# Varying a nanobody against a bacterial phosphotransferase

The target is a phosphotransferase from Couchioplanes caeruleus, possibly a single domain of the protein. The site lies along an alpha helix and its neighboring loops and strands. The binder is a nanobody, numbered sequentially along its chain rather than by an antibody convention. All structures and binding outcomes here are computed, not measured.

Target sequence: MVALSSESVAAWSGIELVERLAGGARNEVVLARRGGRRVVVRRSARSLAALEWELDLLNHLASHGIGVPRLVATDDGRRHVDGVQVHEFVDGRRPRDRPDRQR

Starting nanobody, the first lead: QVQLQESGGGLVQAGGSLRLSCAASGNISSTAGMGWYRQAPGKEREFVAGITSDGRTYYADSVKGRFTISRDNAKNTVYLQMNSLKPEDTAVYYCAVELVDRWGGGGLKTYWGQGTQVTVSS

Predicted starting complex, target first:
Amino acid sequence: MVALSSESVAAWSGIELVERLAGGARNEVVLARRGGRRVVVRRSARSLAALEWELDLLNHLASHGIGVPRLVATDDGRRHVDGVQVHEFVDGRRPRDRPDRQR
Amino acid sequence: QVQLQESGGGLVQAGGSLRLSCAASGNISSTAGMGWYRQAPGKEREFVAGITSDGRTYYADSVKGRFTISRDNAKNTVYLQMNSLKPEDTAVYYCAVELVDRWGGGGLKTYWGQGTQVTVSS
Repeated sequence: MVALSSESVAAWSGIELVERLAGGARNEVVLARRGGRRVVVRRSARSLAALEWELDLLNHLASHGIGVPRLVATDDGRRHVDGVQVHEFVDGRRPRDRPDRQR
Repeated sequence: QVQLQESGGGLVQAGGSLRLSCAASGNISSTAGMGWYRQAPGKEREFVAGITSDGRTYYADSVKGRFTISRDNAKNTVYLQMNSLKPEDTAVYYCAVELVDRWGGGGLKTYWGQGTQVTVSS
């Protein structure tokens, strides 16, 4: 699988790749910016059916008021291109660390 | 905590049928997605079928027209009717429940069953 590059995200205007958050043969995650907002660019080797299932399930959950990362469609309205998808950045960490007494 | 109990696997001749069931228990959101994945020896786990809480269904191309997913929300149970089985369908089939990871930074958390073996002989 070819590494994510500016060409990989050409269908989304204004994407600037910032740093790789995760990567492997099957899954690649890159932090990026679009204008003044952070986004996450993801590519995986999952089948089209699995990708569509995940995206539709996330959409279903959002329609029920569940907080999920929102999909950023391409400029012409597609949900993904060549296994690449873009979501709004959601900080995956728990709320700001409470004072931790012991580990 | 979600617990999944699969049943219905077994040995069947090519062209035959099997019906898988998976009962989910524990703290399961009414909006949870349910589905089936499978894993053949030496291969990665692959998506087979999924169903939303309002009954929308999704299938891998390799099983469309032969497999039917359904769910009973009152019983928190998902089913997979497998018809016209082929040797290529031989795998361990895993039930999956997918819901929001309320302890992490969003996205989906997938809970897996222990798997049930389906073997299709020629």

## Variant 1: G33F

The binder is modified through G33F, and its predicted affinity falls sharply. In CDR1, G33 grazes the target's W53 and L57, and the variant has no reliable pose. A phenyl ring probably cannot fit so near the helix.

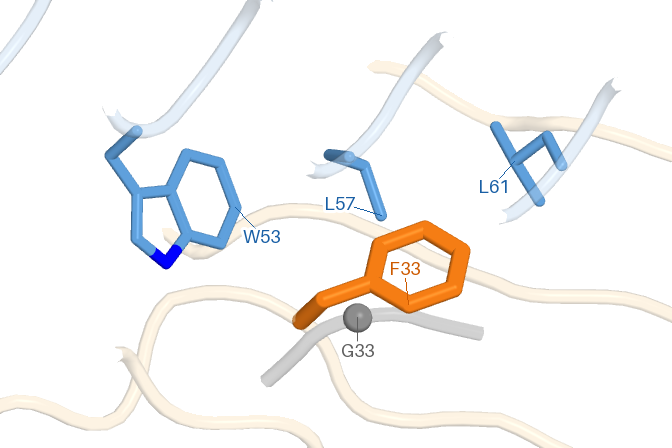
G33F beside target W53, L57 and L61, with the old side chain gray, the new one orange and target residues blue. Dashes in these pictures mark polar contacts in a single prediction; some don't hold up in repeat predictions, and the text doesn't count them.

## Variant 2: T52G

For the T52G variant, predicted affinity drops far below that of the current lead. The CDR2 threonine rests against target W53 and H60. Glycine removes that side chain with nothing to compensate, which may explain why no convincing pose emerges.

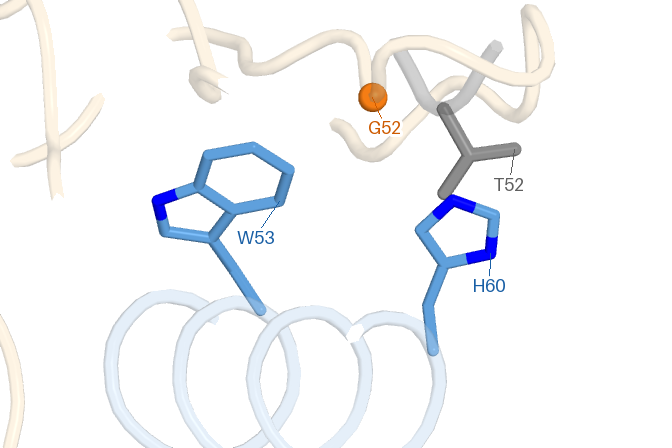
T52G with target W53 and H60.

## Variant 3: G33D, E98Y, G105H

The G33D, E98Y, G105H form is predicted to grip the target far less tightly. It puts a charge near target L57, replaces the CDR3 glutamate that hydrogen-bonds to target W53, and adds bulk near target V90 and D91. The pose is uncertain, and the three effects cannot be separated.

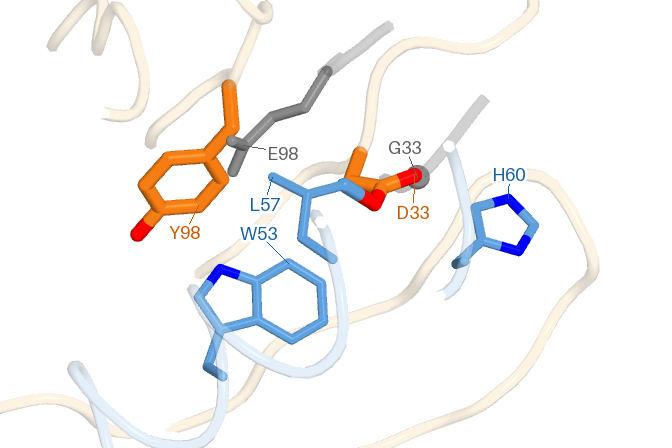
E98Y and G33D with target W53, L57 and H60.

## Variant 4: W103S

W103S is probably indistinguishable from the current lead in predicted binding. This CDR3 tryptophan only brushes target R94, while serine makes no lasting contact and the pose shifts. The large ring seems to contribute little.

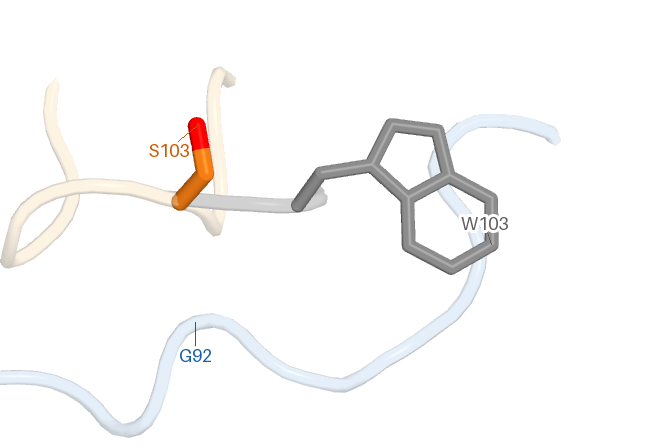
W103S near target G92, with the old binder laid onto the new pose.

## Variant 5: G50T

G50T makes predicted binding much weaker. In CDR2, G50 lies just within reach of target W53, and threonine leaves the binder without a dependable pose. Glycine probably provides room for the target's indole ring.

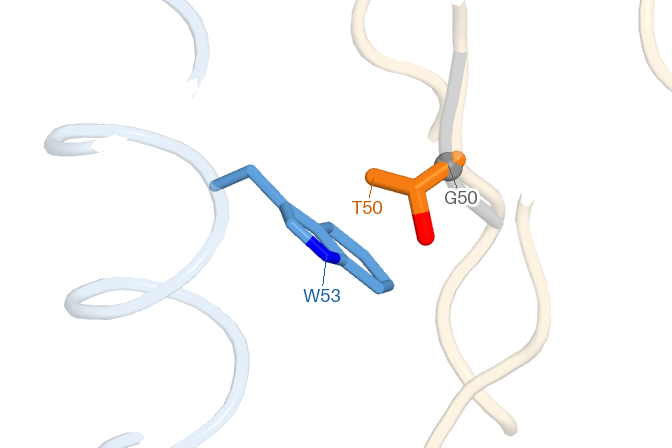
G50T beside target W53, with the variant laid onto the earlier pose.

## Variant 6: T52I, S53W, D54K

The affinity of the T52I, S53W, D54K variant is estimated to be close to that of the current lead. The binder's I52 moves from target W53 and H60 to L57. Its new tryptophan lies against target H60 and H64, replacing serine's hydrogen bond to H60, while K54 gives up aspartate's contact with that histidine.

Elsewhere, binder R56 gains a salt bridge to target D56, but binder E98 loses its hold on target W53 and L57. Gains and losses appear to cancel, and the lead is unchanged.

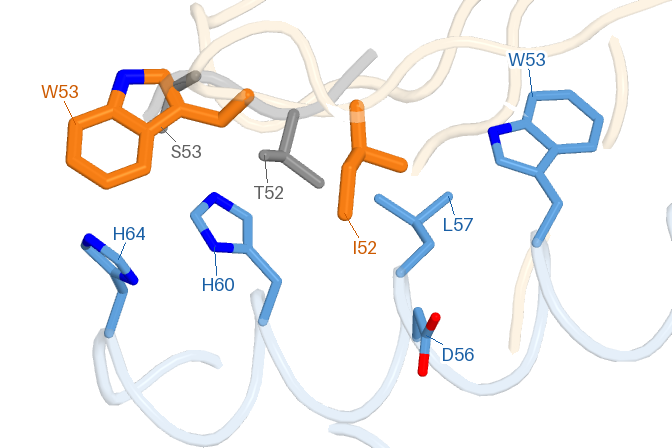
T52I and S53W with target W53, D56, L57, H60 and H64.

## Variant 7: I51L, D54G, G105V

With I51L, D54G and G105V, the binder's predicted affinity falls. The pose shifts, the backbones of L51 and G54 hydrogen-bond to target W53 and H60 respectively, and V105 reaches target V29. Binder E98 loses its bond to target W53. Given the gains, the contacts do not readily explain the decline.

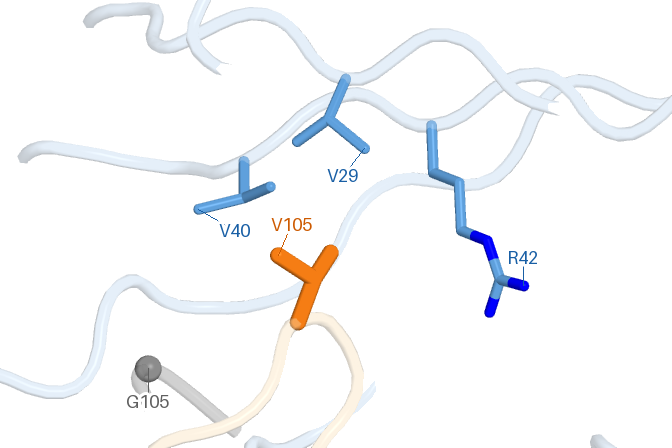
G105V with target V29, V40 and R42, with the old binder laid onto the new pose.

## Variant 8: G106N

For the G106N variant, predicted affinity rises. Where the CDR3 glycine merely skims target P69, asparagine hydrogen-bonds to target E54 and leans on L58. Its amide is a suitable donor for that carboxylate and may steady the loop, since binder V100 also gains contact with target V68, and binder W103 with target G92 and R93. This variant becomes the current lead.

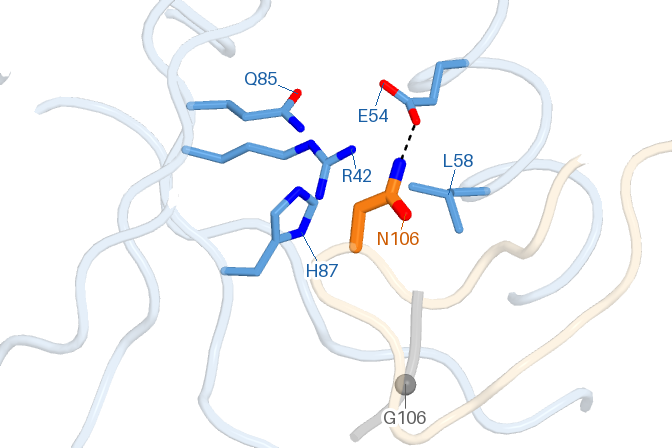
G106N with target R42, E54, L58, Q85 and H87, with the old binder laid onto the new pose.

## Variant 9: T31I, T52G, G107F

The T31I, T52G, G107F form is expected to hold the target far less tightly. It enlarges residues lying loosely by target L61 and I66 (position 31) and L58 and P69 (position 107), and removes threonine's contacts with target W53 and H60. No reliable pose results. T52G was damaging alone and may be responsible, so the other substitutions cannot be judged.

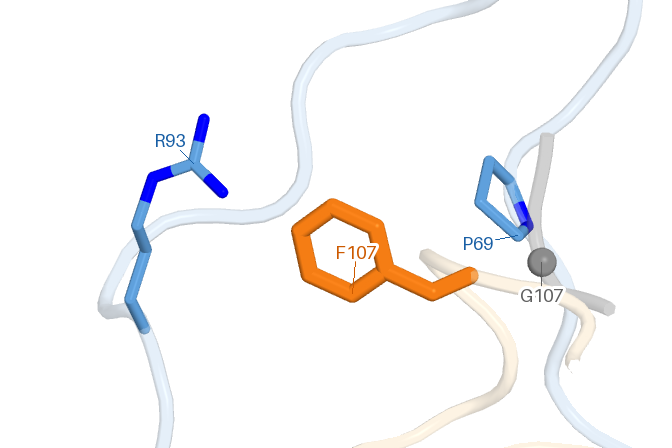
G107F near target P69 and R93, with the variant laid onto the earlier pose.

## Variant 10: V100P, N106G, G107F

The combination of V100P, N106G and G107F is probably tighter than the current lead, by prediction. In a shifted pose, F107 settles among target V40, R42, L58, P69 and H87, a largely nonpolar patch that glycine could scarcely reach. P100 keeps valine's contacts with target L61 and V68 and may stiffen CDR3.

Restoring G106 sacrifices the hydrogen bond to target E54. Burial of the phenyl ring plausibly outweighs this, although no variant isolates it. All three substitutions are carried forward.

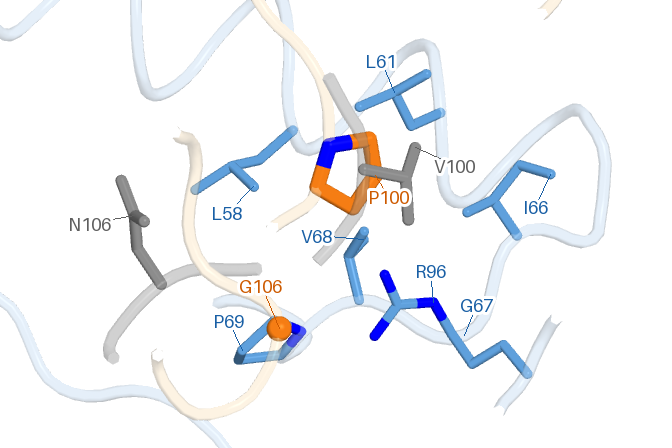
V100P and N106G with target L58, L61, I66, V68 and P69.

## Variant 11: T52G, S53I, R56K

Together, T52G, S53I and R56K make predicted binding stronger. Binder I53 trades serine's hydrogen bond to target H60 for nonpolar contact with L57, H60 and L61. Binder K56 forms a salt bridge with target D56, where arginine had no steady partner. The backbone of binder I51 also bonds to target W53, while binder E98 loses its bond there.

G52 again gives up threonine's contacts, but its new neighbors or the altered CDR3 may now compensate. A substitution that is costly alone can thus belong to a favorable set. This variant becomes the current lead.

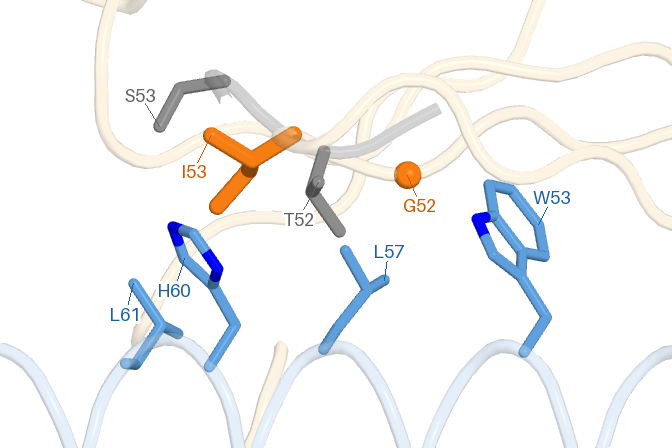
S53I and T52G with target W53, L57, H60 and L61.

## Variant 12: Y58M, F107Y, L108I

The affinity of the Y58M, F107Y, L108I variant is estimated to be far lower than that of the current lead, and its pose is unresolved. In the lead, Y58 of CDR2 covers target E52, W53 and D56 and hydrogen-bonds to D56. F107 fills its patch, and L108 meets target E54, L57 and L58. Losing a ring, adding a hydroxyl or moving a branch could each disturb this fit.

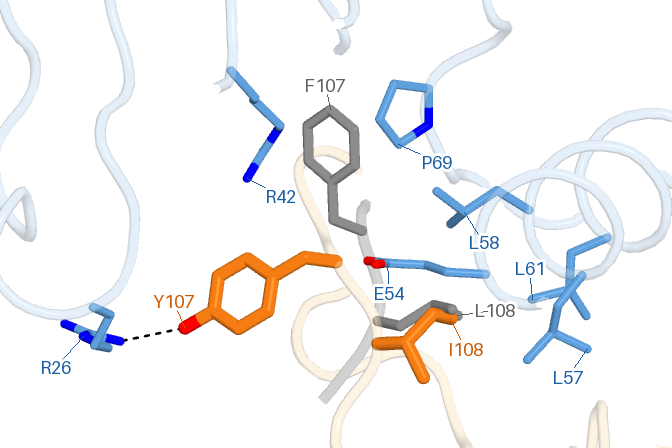
F107Y and L108I with target R42, E54, L57, L58 and P69.

## Variant 13: G33Y, Y58F, P100S

When G33Y, Y58F and P100S are introduced, predicted affinity falls steeply and no trustworthy pose is found. Phenylalanine cannot hydrogen-bond to target D56, and serine offers less nonpolar surface to target L61 and I66. However, crowding by Y33 near target W53 and L57 might suffice, as G33F suggests.

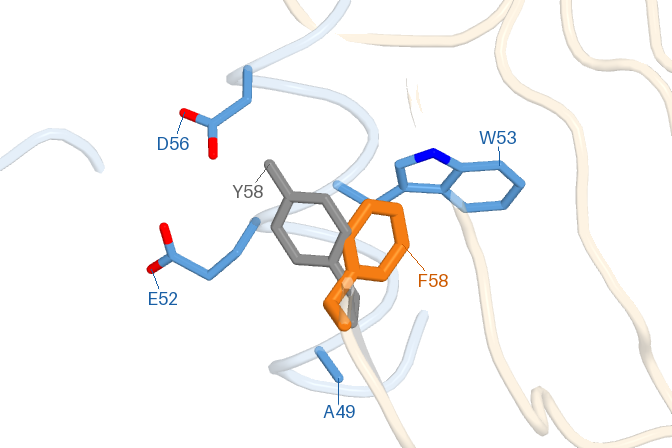
Y58F with target A49, E52, W53 and D56, with the variant laid onto the earlier pose.

## Variant 14: P100L

For the P100L variant, predicted affinity falls below that of the current lead. Proline sits against target L61 and I66, whereas leucine meets V68. Binder I53 also loses target L61, although binder T110 gains a hydrogen bond to target R46. The compact ring seems to fit this nonpolar spot better.

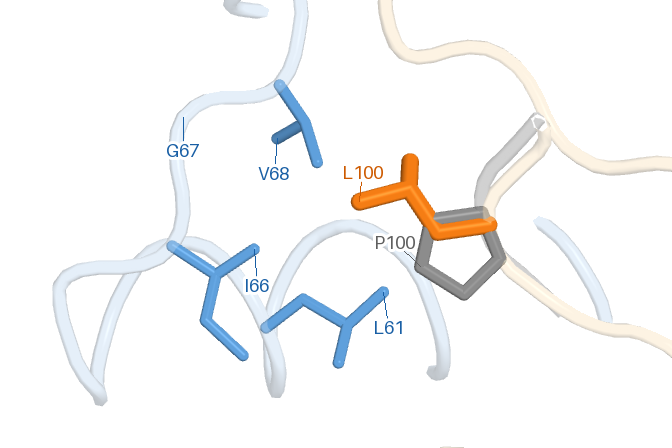
P100L with target L61, I66, G67 and V68.

## Variant 15: L99K

The L99K form is predicted to grip the target about as tightly as the current lead. Neither residue at this CDR3 position makes steady contact, which probably explains why the added charge is tolerated. The lead keeps leucine.

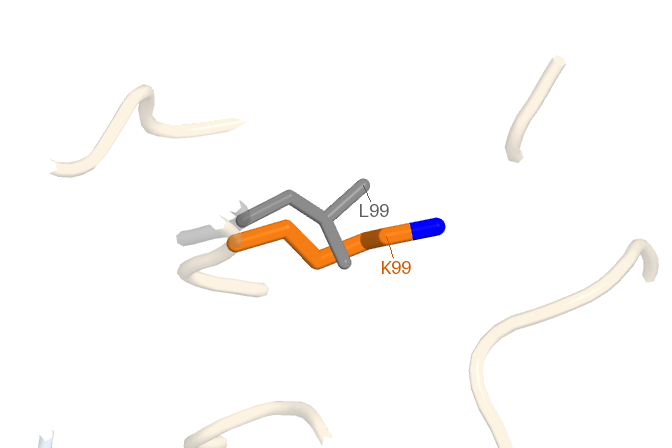
L99K, with no target residue close enough to be drawn.

## Variant 16: Y58P

Y58P is predicted to be much looser than the current lead. Proline retains contact with target W53 but loses E52 and the hydrogen bond to D56. The binder's I51 also loses its backbone bond to target W53, and its I53 leaves target L57 and L61. Proline may distort CDR2 as well as removing tyrosine's contacts.

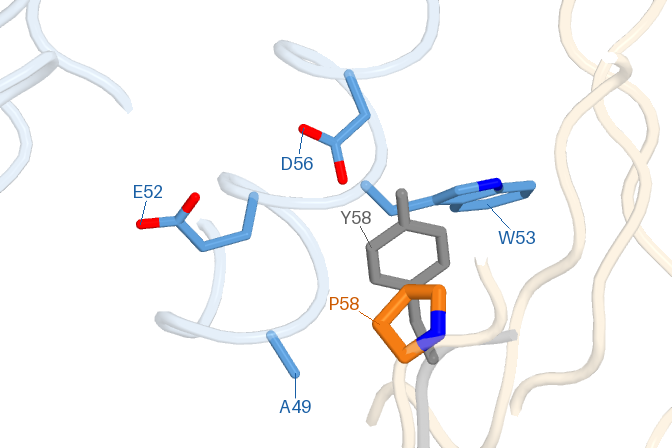
Y58P with target A49, E52, W53 and D56.

## Variant 17: G33F

G33F, now made in the current lead, makes predicted binding much weaker. The ring presses against target W53, D56 and L57, where glycine made only glancing contact. Binder Y37 and I51 lose their hydrogen bonds to target R46 and W53 respectively, and binder I53 loses target L57. The ring seems to gain its contacts by displacing better ones.

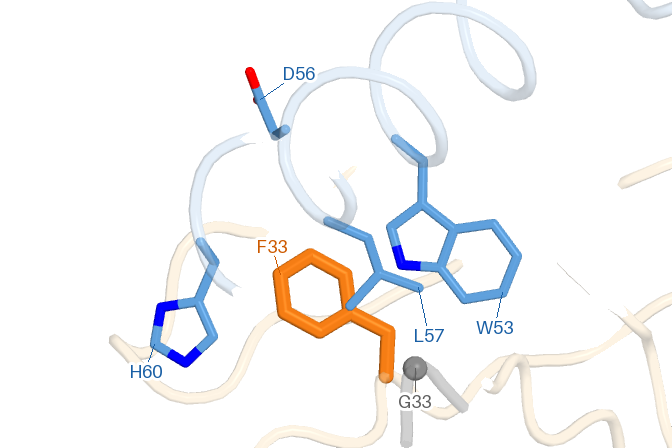
G33F with target W53, D56, L57 and H60.

## Variant 18: G33A, E98Y, W103G

The affinity of the G33A, E98Y, W103G variant is estimated to be far below that of the current lead, with no credible pose. E98Y removes a salt bridge to target R46, and W103G removes the ring lying against target R93. Even alanine at position 33 might crowd target W53 and L57, but its effect is not isolated.

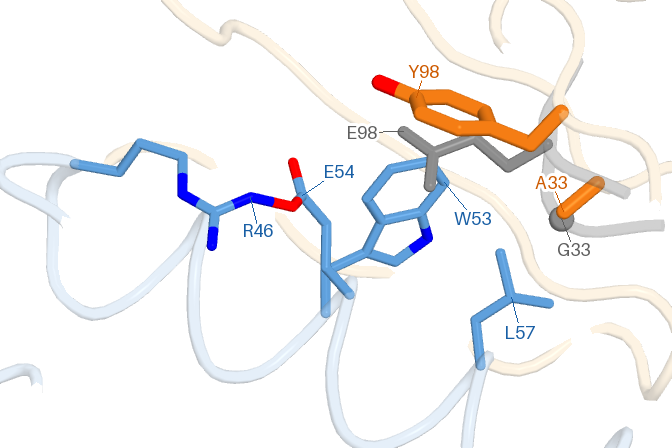
E98Y and G33A with target R46, W53, E54 and L57.

## Variant 19: I53S, W103S, G104L

With I53S, W103S and G104L, predicted affinity holds steady. Binder S53 regains its hydrogen bond to target H60, perhaps offsetting the loss of isoleucine's nonpolar contacts. S103 only grazes target R93, and position 104 has no steady partner as either glycine or leucine. The lead is unchanged.

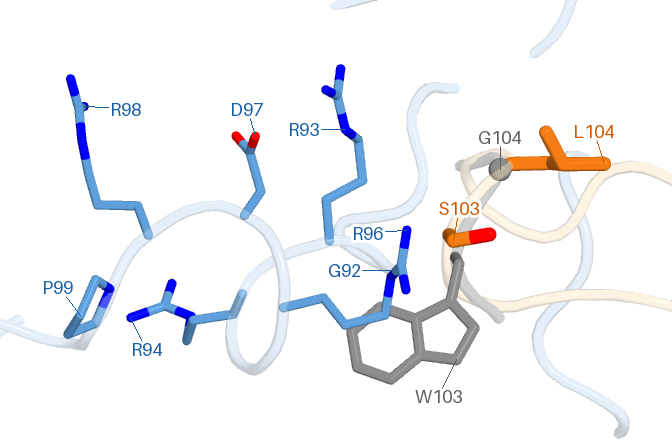
W103S and G104L near target G92, R93, R94 and R96.

## The final design

The best design is variant 11, which differs from the start by T52G, S53I, R56K, V100P and G107F. It is predicted to bind far better than the starting nanobody, although its modelled interface is only moderately confident.

Final sequence: QVQLQESGGGLVQAGGSLRLSCAASGNISSTAGMGWYRQAPGKEREFVAGIGIDGKTYYADSVKGRFTISRDNAKNTVYLQMNSLKPEDTAVYYCAVELPDRWGGGFLKTYWGQGTQVTVSS

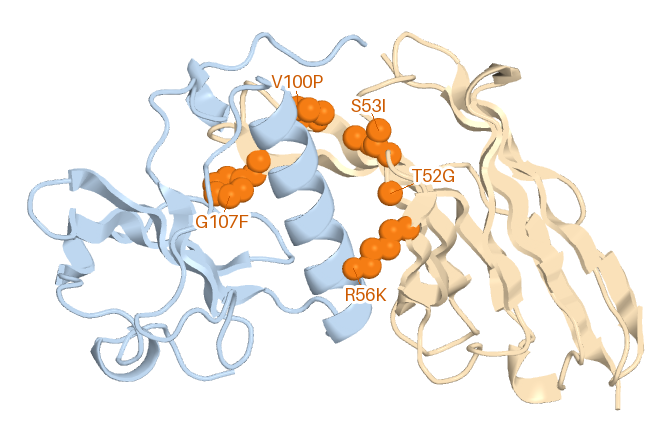
The final complex, with the target pale blue, the binder pale orange and side chains that differ from the start as orange spheres.

## What the predictions favor

The predictions favor a close fit to the target helix around W53 and L57. Binder F47, Y58, E98 and the I51 backbone surround target W53, and glycines at binder positions 33 and 50 appear to leave the necessary room.

Nonpolar side chains suit the adjoining surface: compact proline at binder position 100 against target L61 and I66, leucine at 108 against target L57 and L58, and phenylalanine at 107 between target V40, L58 and P69. Binder position 53 accepts either isoleucine or a hydrogen-bonding serine beside target H60.

Charged target residues call for complementary partners. Binder K56 and Y58 engage target D56, while binder E98 and Y37 engage target R46. The evidence for F107, L108, K56 and E98 comes from contacts and combined substitutions, so their individual worth is uncertain. Binder positions 99, 103 and 104 appear tolerant.

The predictions disfavor added bulk at binder positions 33 and 50, proline at 58, leucine at 100, and glycine at 52 without compensating changes.